# Recognition of a Helical Surface on a Manganese Catalase Family Protein

The target is a manganese catalase family protein from Bacillota.

Target sequence: MWIYEKKLQHPICVSCPDVAFAKLVITQYGGPNGELSASLQYLNQRYSMPTNMAKAVLTDIGTEELAHQEMIASLVYKLTCGAGPKEFEKAGWSAKWAQNGPGMFWMDANGVPWIANNVSCVGEPIADLTSNMAAEQRARVTYEHLISQTCDPLVKDMLRFLWQREVVHLQRFGEALNDVEEWMAKCKRVWTGVEQQEETKEQ

Starting binder, the first baseline: MTYEEMAEILRRLAEMDPDDYTLAHFEEAQEVYRAYPAQLESLSPDERERLTSLFRALARKLMQVNIAHAKRFLAQ

The two are predicted to dock like this:
């Protein structure tokens, strides 16, 4: 039975609207180092992982990143609450209003739309897990930059929660990498990443 | 990007002091991952094995960087 709980991992509260900061925050919605990139990369890679643990880590983190997208979209929504075209113009974000109005769309802080080239999946588990660890580092640093650009303590609390999740995600990918390497040593195989994936053995 | 360029970037990143890492270095790693699929059919078995070893070394380094940078950020 599939169960989905509609509950954010952390409250989304703002002290007051800030359209200029919303423009910066959107980079974690649709920028190259943001939550869409993370979720899509990890979920695609599941199908080439040789162990159940690696598959589970990619599924768990990849679906968590979808929840983080919802949190970021909610933050942008609340930061732009009550804002119309004049407020967007004053914030230097009139182009977003012209294209999407009050709607939400994947873009970075400069308005560049998300593209598939932002993510990677080569089908070799060591390369892919290492790529994910680097992606988590870029996401973490981006949250550090965003935290430094707001004075709103409620927004800082939410961004710091996301920041710590990226630190945890990297460590979990490292554990998955160790598990894959133990499997390769136990099976006495060199996995090339381009041939066939062996069926996952035991959970 | 050529095999030799990918290998040199990965080696250099894997050998760096964690405290010297910046966003630019994480982005440099991403450029290798972007270039890698285009090279797969042209890489020899030895070249693939070496790149895999370098990816593994980078992974261990990134775990160190993660902890070092998190501690630095929390101390601010």
């Amino acid at each position: 039975m599939w169960i989905y709980e509609k509950k954010l991992q952390h409250p989304i509260c703002v002290s007051c609207p800030d359209v200029a900061f919303a423009k910066l925050v959107i980079t974690q919605y649709g920028g190259p180092n943001g939550e869409l990139s993370a979720s899509l990369q990890y979920l695609n890679q599941r199908y080439s992982m040789p162990t159940n643990m690696a598959k589970a880590v990619l599924t768990d983190i990849g679906t968590e990143e979808l929840a983080h997208q919802e949190m970021i979209a909610s933050l942008v929504y609340k930061l732009t609450c009550g804002a119309g075209p004049k407020e967007f113009e004053k914030a230097g974000w009139s182009a977003k209003w012209a294209q999407n109005g009050p709607g939400m769309f994947w873009m970075d802080a400069n308005g560049v739309p998300w593209i598939a080239n932002n993510v990677s999946c080569v089908g070799e588990p060591i390369a892919d897990l290492t790529s994910n660890m680097a992606a988590e580092q870029r996401a973490r640093v981006t949250y550090e930059h965003l935290i430094s650009q707001t004075c709103d303590p409620l927004v800082k609390d939410m961004l710091r929660f996301l920041w710590q999740r990226e630190v945890v995600h990297l460590q979990r990918f490292g554990e998955a990498l160790n598990d894959v390497e133990e499997w390769m040593a136990k099976c006495k195989r060199v996995w090339t990443g381009v041939e066939q994936q062996e069926e996952t053995k035991e959970q | 990007m050529t095999y030799e360029e990918m290998a040199e970037i990965l080696r250099r990143l894997a050998e760096m002091d964690p405290d010297d890492y910046t966003l630019a270095h994480f982005e440099e790693a991403q450029e290798v991952y972007r270039a890698y699929p285009a090279q797969l059919e042209s890489l020899s078995p030895d070249e693939r094995e070496r790149l895999t070893s370098l990816f593994r070394a980078l992974a261990r380094k990134l775990m160190q960087v993660n902890i070092a940078h998190a501690k630095r950020f929390l101390a601010q």

The structures are models and every verdict on binding is computed from them, not measured, so whether any of these designs really binds is unknown.

## 1. Y36->F

The first variant carries a single substitution in helix 2 of the binder, Y36->F. In the baseline, Y36 lies against V122 of the target. Applied to the baseline, Y36->F is predicted to disfavor binding, by a plain margin, and the baseline stands.

In the model, F36 leaves V122 and rests on the target's E124 and A127 instead, while A70 of the binder loses its contact with V167. The substitution removes only a hydroxyl, so the likely cost is a loss of polarity at a partly polar spot. No hydrogen bond from Y36 is seen, however, and the contacts explain the result only in part.

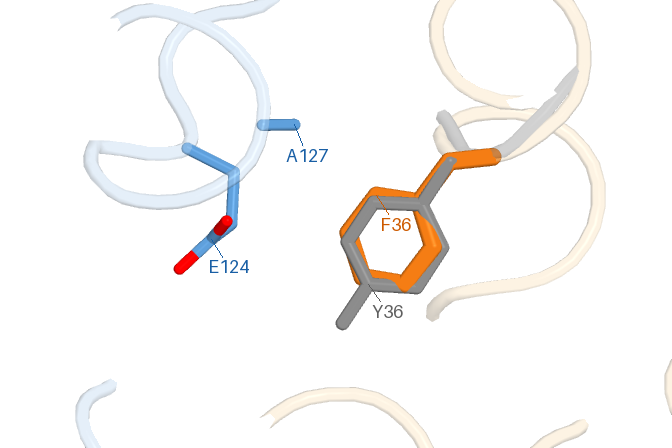
Y36->F, with the old side chain in gray, the new one in orange and the target's E124 and A127 in blue. These views use one predicted model apiece and draw its polar contacts as dashes; the text follows the consensus of the predictions, so the two can differ.

## 2. V65->H

V65 sits in helix 3 of the binder, close to the target's Q137 but without a firm contact. The variant replaces it with histidine. With V65->H present, the binder's hold on the target is predicted to loosen plainly, and the baseline is unchanged.

The contacts alone would not suggest this. H65 forms a hydrogen bond with the target's R140, the binder's H69 gains a hydrogen bond and packing with E144, and Y36 gains A127; the one loss is F73's contact with I147. Perhaps the larger, polar ring fits poorly where a small nonpolar side chain sat.

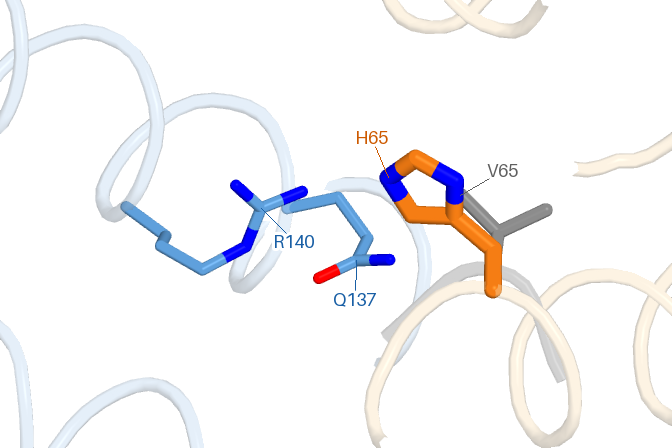
V65->H beside the target's Q137 and R140.

## 3. V65->W

The same position is now given a large aromatic side chain, V65->W, in place of the valine near Q137. V65->W, compared with the baseline, is predicted to reduce affinity for the target by a large margin. V65 is retained.

W65 packs on both Q137 and R140, and H69 again gains a hydrogen bond to E144, so contact is added, not lost. Since histidine and tryptophan differ in polarity but are both bigger than valine, size is the simplest shared explanation: this part of the interface probably has little room.

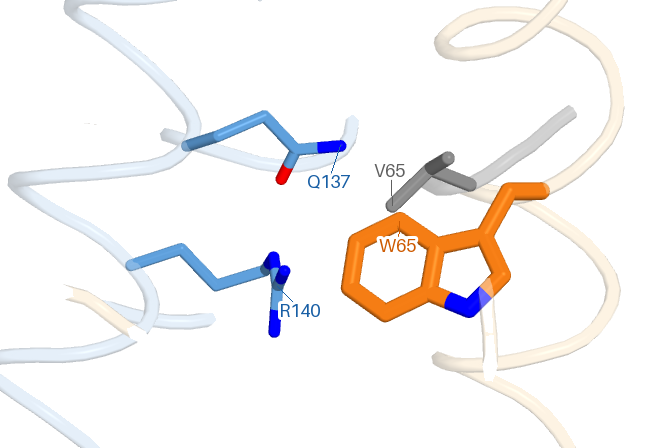
V65->W beside the target's Q137 and R140.

## 4. E27->D/P37->V/N66->Q

Three substitutions arrive together. In helix 2, E27 lies near the target's N33 and R138 without engaging either firmly, and P37 packs on V122. In helix 3, the side chain of N66 hydrogen-bonds to the backbone of V167 and packs on V167 and L170. Applied to the baseline, E27->D/P37->V/N66->Q is predicted to favor binding, by a plain margin, and this variant becomes the new baseline.

D27 now forms a salt bridge with R138, a natural pairing of opposite charges. V37 keeps V122. Q66 keeps all of N66's contacts, and its backbone adds a hydrogen bond to Q137. Elsewhere, Q30 gains a hydrogen bond to S131, and Y33 exchanges T130 for S120 and A127, while M63 loses G174 and A70 loses V167. The salt bridge is an attractive explanation, but the three changes are not separated here.

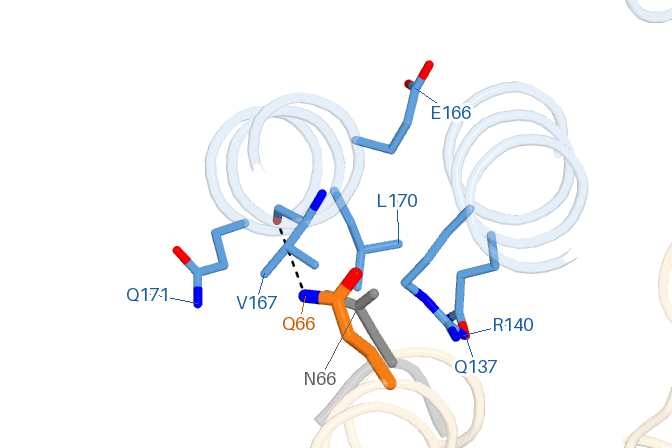
N66->Q among the target's Q137, R140, E166, V167, L170 and Q171.

## 5. Q30->I

Q30, in helix 2, hydrogen-bonds to S131 of the target through both that residue's side chain and its backbone. The variant substitutes isoleucine, which can make neither bond. With Q30->I present, the binder's hold on the target is predicted to tighten plainly, and I30 joins the baseline.

I30 packs on A134 and A135. The likely reason is that a nonpolar side chain suits this alanine surface, and that burying it there outweighs the lost hydrogen bonds.

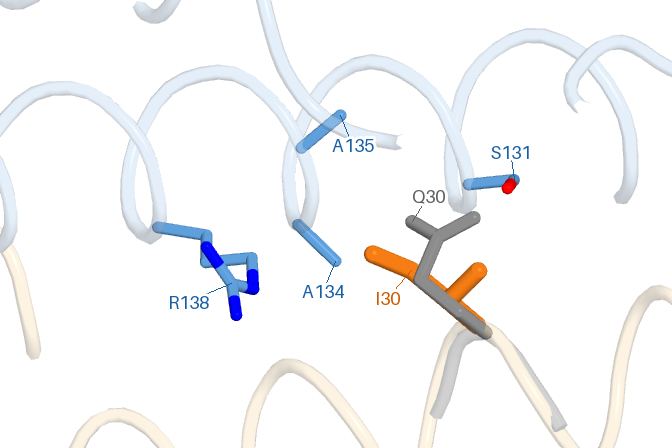
Q30->I beside the target's S131, A134, A135 and R138.

## 6. I30->Y/H69->S/L74->V

This variant changes I30, which packs on A134 and A135; H69, which hydrogen-bonds to and packs on R140; and L74, which packs on W163. The last two are in helix 3. I30->Y/H69->S/L74->V, compared with the baseline, is predicted to reduce affinity for the target by a large margin, and none of the three is kept.

Y30 gives up both alanines for a hydrogen bond to the target's Q41. S69 keeps the hydrogen bond to R140 but not the packing, V74 still reaches W163, and F73 gains I147. Lost nonpolar and ring packing probably contributes, though the share of each substitution is unknown.

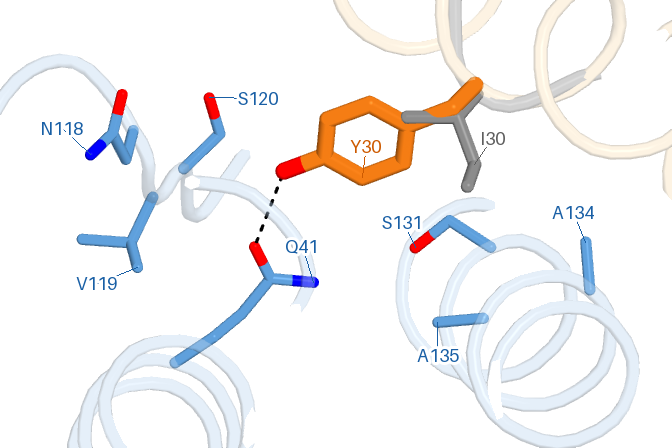
I30->Y among the target's Q41, N118, V119, S120, S131, A134 and A135.

## 7. R34->T/F55->M/M63->N

R34, in helix 2, lies near the target's N117 to S120 without a firm contact. In helix 3, F55 packs on A127 and T130, with a backbone hydrogen bond to T130, and M63 packs on M133 and L170. All three are replaced. Applied to the baseline, R34->T/F55->M/M63->N is predicted to disfavor binding strongly, and the baseline stays as it was.

The whole binder shifts in the model. T34 has no steady contact, M55 moves to E124 and I126, and N63 touches G174 and N178. L23 and F26 also change partners, with F26 leaving Q137 and R138 for M133 and A134. Exchanging nonpolar M63 for a polar side chain, and losing the F55 ring, may both weaken the core, but the group cannot be divided.

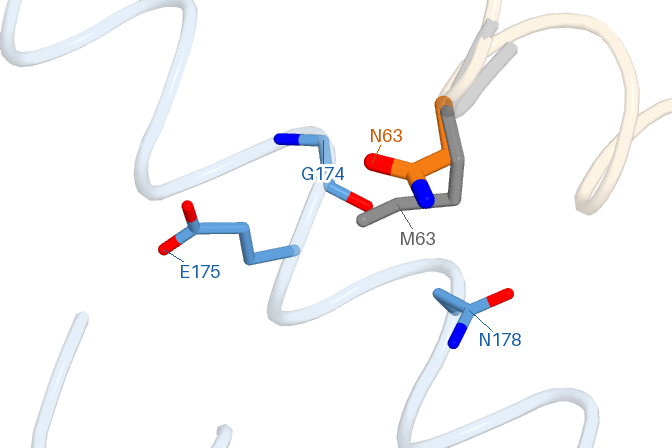
M63->N beside the target's G174, E175 and N178.

## 8. Y33->I/R48->Q/A59->V

Y33, in helix 2, hydrogen-bonds to the target's Q45 and D128 and packs on S120, V122, A127, D128 and S131. A59, in helix 3, packs on T130 and M133, while R48 has no steady contact. With Y33->I/R48->Q/A59->V present, the binder's hold on the target is predicted to loosen greatly. The baseline remains.

I33 keeps A127 and S131 and gains T130, but both hydrogen bonds go. V59 exchanges T130 for L177, Q48 still touches nothing steadily, and Y36, T52 and F55 each lose a contact. Placing a purely nonpolar side chain beside charged D128 is a probable cost, though A59->V may add its own.

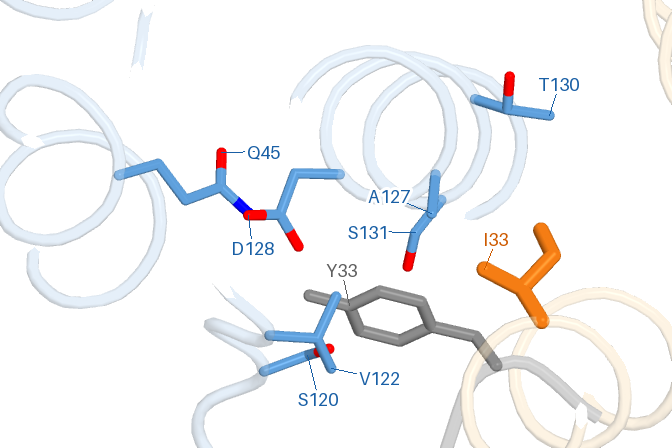
Y33->I among the target's Q45, S120, V122, A127, D128, T130 and S131.

## 9. L23->I

L23, in helix 2, packs on the target's R138 and V141. Its replacement is an isomer of the same size. L23->I, compared with the baseline, is predicted to preserve affinity for the target, and the baseline keeps L23.

I23 holds both contacts and adds H145. Similar bulk and the same nonpolar character probably account for the even result.

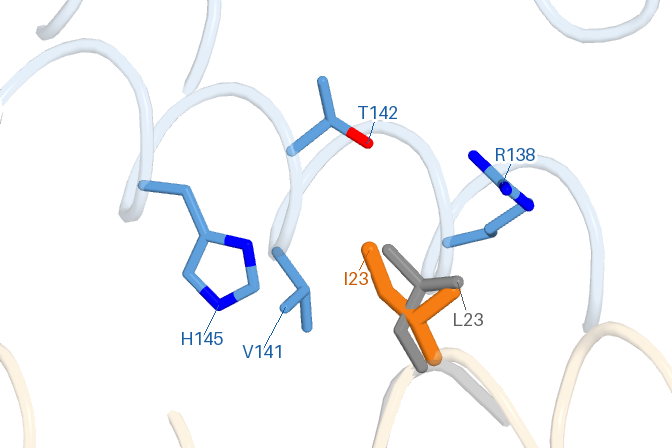
L23->I beside the target's R138, V141, T142 and H145.

## 10. Q66->N

This variant returns position 66 to asparagine while the other changes stay. Q66 hydrogen-bonds to the backbone of V167 through its side chain and to Q137 through its own backbone, and it packs on V167 and L170. Applied to the baseline, Q66->N is predicted to be roughly binding-neutral, and Q66 stays.

N66 reproduces every one of these contacts; nearby, F26 gains V141 and M63 loses L170. Both side chains end in an amide, which is likely what matters. The result also suggests that N66->Q was not the main source of the earlier gain.

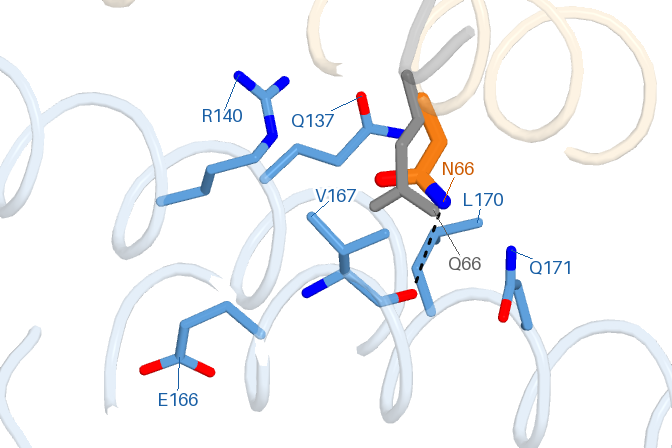
Q66->N among the target's Q137, R140, E166, V167, L170 and Q171.

## 11. M63->Y

M63 packs on M133 and L170 of the target. The variant puts tyrosine there. With M63->Y present, the binder's hold on the target is predicted to stay about the same, and M63 is kept.

Y63 retains both contacts, packs on G174 and hydrogen-bonds to that residue's backbone. The additions bring no clear predicted gain, and the contacts do not show why.

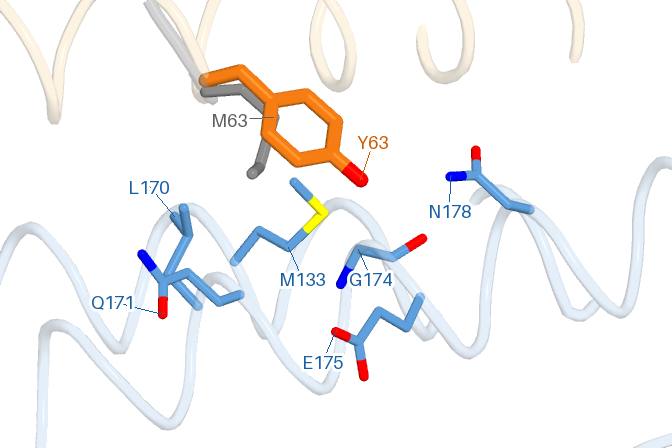
M63->Y among the target's M133, L170, Q171, G174, E175 and N178.

## 12. F26->Q

F26, in helix 2, packs on the target's Q137 and R138. The substitution replaces its ring with a polar amide. F26->Q, compared with the baseline, is predicted to reduce affinity for the target by a large margin, and F26 remains.

The modelled placement of this variant is too uncertain for its contacts to be read. Loss of a large nonpolar side chain is the probable cause.

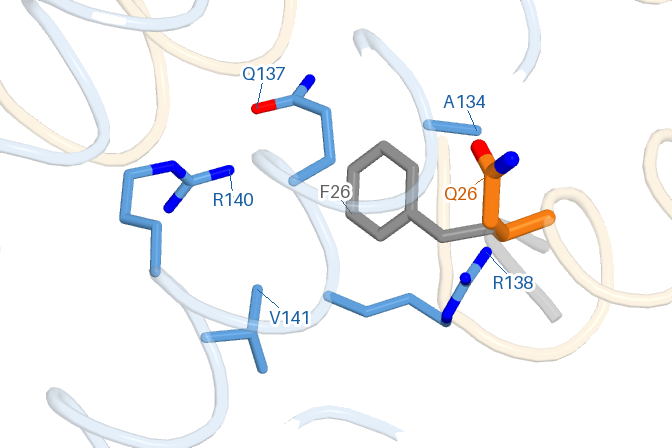
F26->Q among the target's A134, Q137, R138, R140 and V141.

## 13. Y33->H

Y33 again hydrogen-bonds to Q45 and D128 of the target and packs on the surrounding surface from S120 to S131. Here histidine replaces it, alone. Applied to the baseline, Y33->H is predicted to favor binding plainly, and H33 enters the baseline.

H33 keeps the hydrogen bond to D128, exchanges the one to Q45 for S120, and retains the packing while adding C121. F26, T52 and F55 gain A134, E124 and I126 respectively. A smaller aromatic ring that remains polar probably suits this mixed surface.

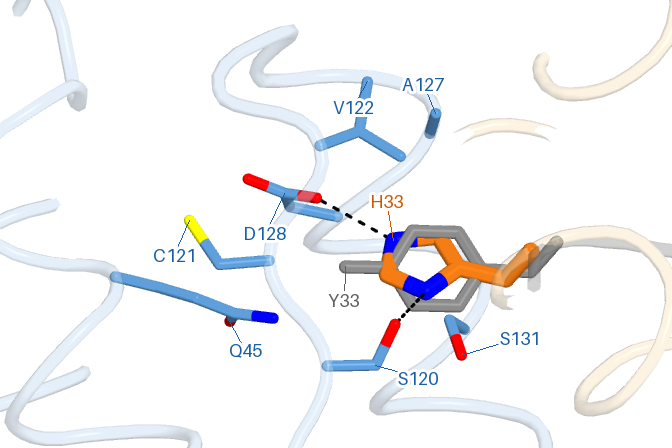
Y33->H among the target's Q45, S120, C121, V122, A127, D128 and S131.

## 14. F26->L

F26 now packs on the target's A134, Q137 and R138. The variant offers leucine, nonpolar but without a ring. With F26->L present, the binder's hold on the target is predicted to remain about the same, and F26 stays in the baseline.

L26 keeps Q137 and R138 but not A134. I30 gains R138, H33 exchanges its C121 contact for a hydrogen bond to S131, and R34 hydrogen-bonds to the backbone of P32. Nonpolar bulk, more than aromaticity, seems to be what this position needs.

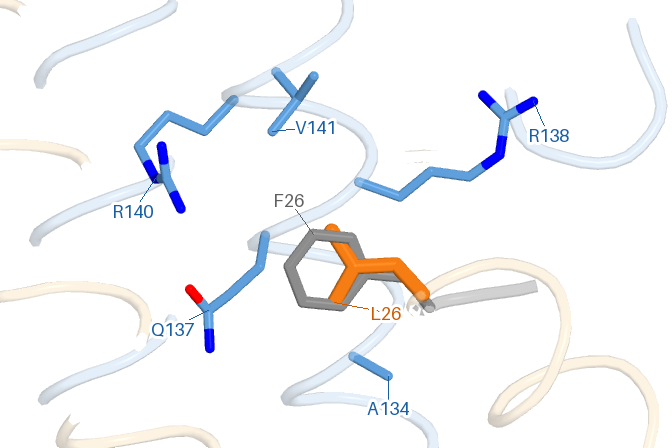
F26->L among the target's A134, Q137, R138, R140 and V141.

## 15. L74->Y

L74, near the end of helix 3, packs on the target's W163. Tyrosine takes its place. L74->Y, compared with the baseline, is predicted to preserve affinity for the target, with little change either way, and L74 is kept.

Y74 only skirts W163, and A70 loses its contact there too, while R34 gains hydrogen bonds to N33 and the backbone of P32. These changes may offset one another.

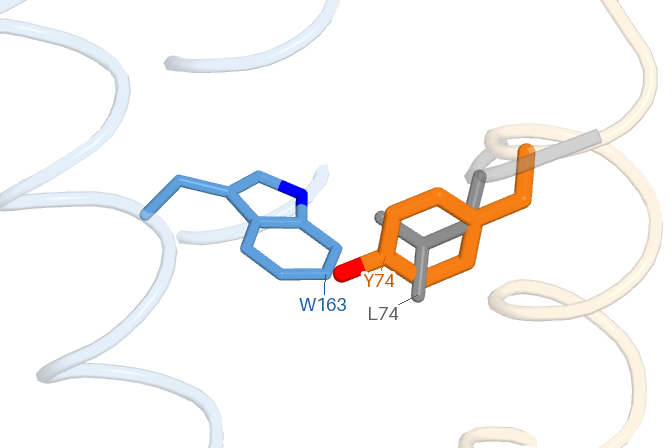
L74->Y beside the target's W163.

## The final design

The best design overall is the Y33->H variant, which differs from the start by E27->D, Q30->I, Y33->H, P37->V and N66->Q. It is predicted to bind far better than the starting design.

Final binder sequence: MTYEEMAEILRRLAEMDPDDYTLAHFDEAIEVHRAYVAQLESLSPDERERLTSLFRALARKLMQVQIAHAKRFLAQ

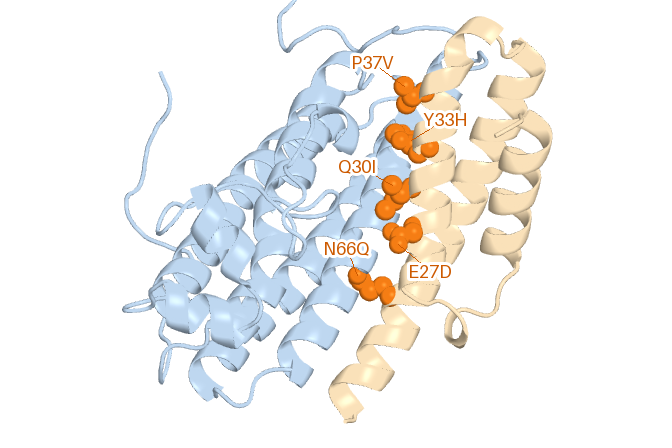
The final complex, with the target in pale blue, the binder in pale orange and the side chains that differ from the start as orange spheres.

## What this target wants from a binder

The predictions favor a two-helix surface with a nonpolar center and well-placed polar groups. In helix 2, position 26 needs nonpolar bulk: phenylalanine and leucine serve about equally, glutamine does not. Position 23 accepts leucine or isoleucine. Position 30 favors isoleucine over glutamine against A134 and A135. Position 33 favors a polar aromatic residue near S120 and D128, histidine above tyrosine, and position 36 favors tyrosine over phenylalanine. An acid at position 27 can pair with R138, though its benefit was never isolated.

In helix 3, position 65 should stay small and nonpolar, since both larger replacements do worse. Position 66 wants an amide, and either length serves. Position 63 tolerates methionine or tyrosine, and position 74 leucine or tyrosine. F55, A59 and H69 are best left alone, with some doubt, because their replacements were tried only in groups.

What to avoid is a polar side chain in place of F26, bulk at position 65, and the assumption that more contacts mean better predicted binding.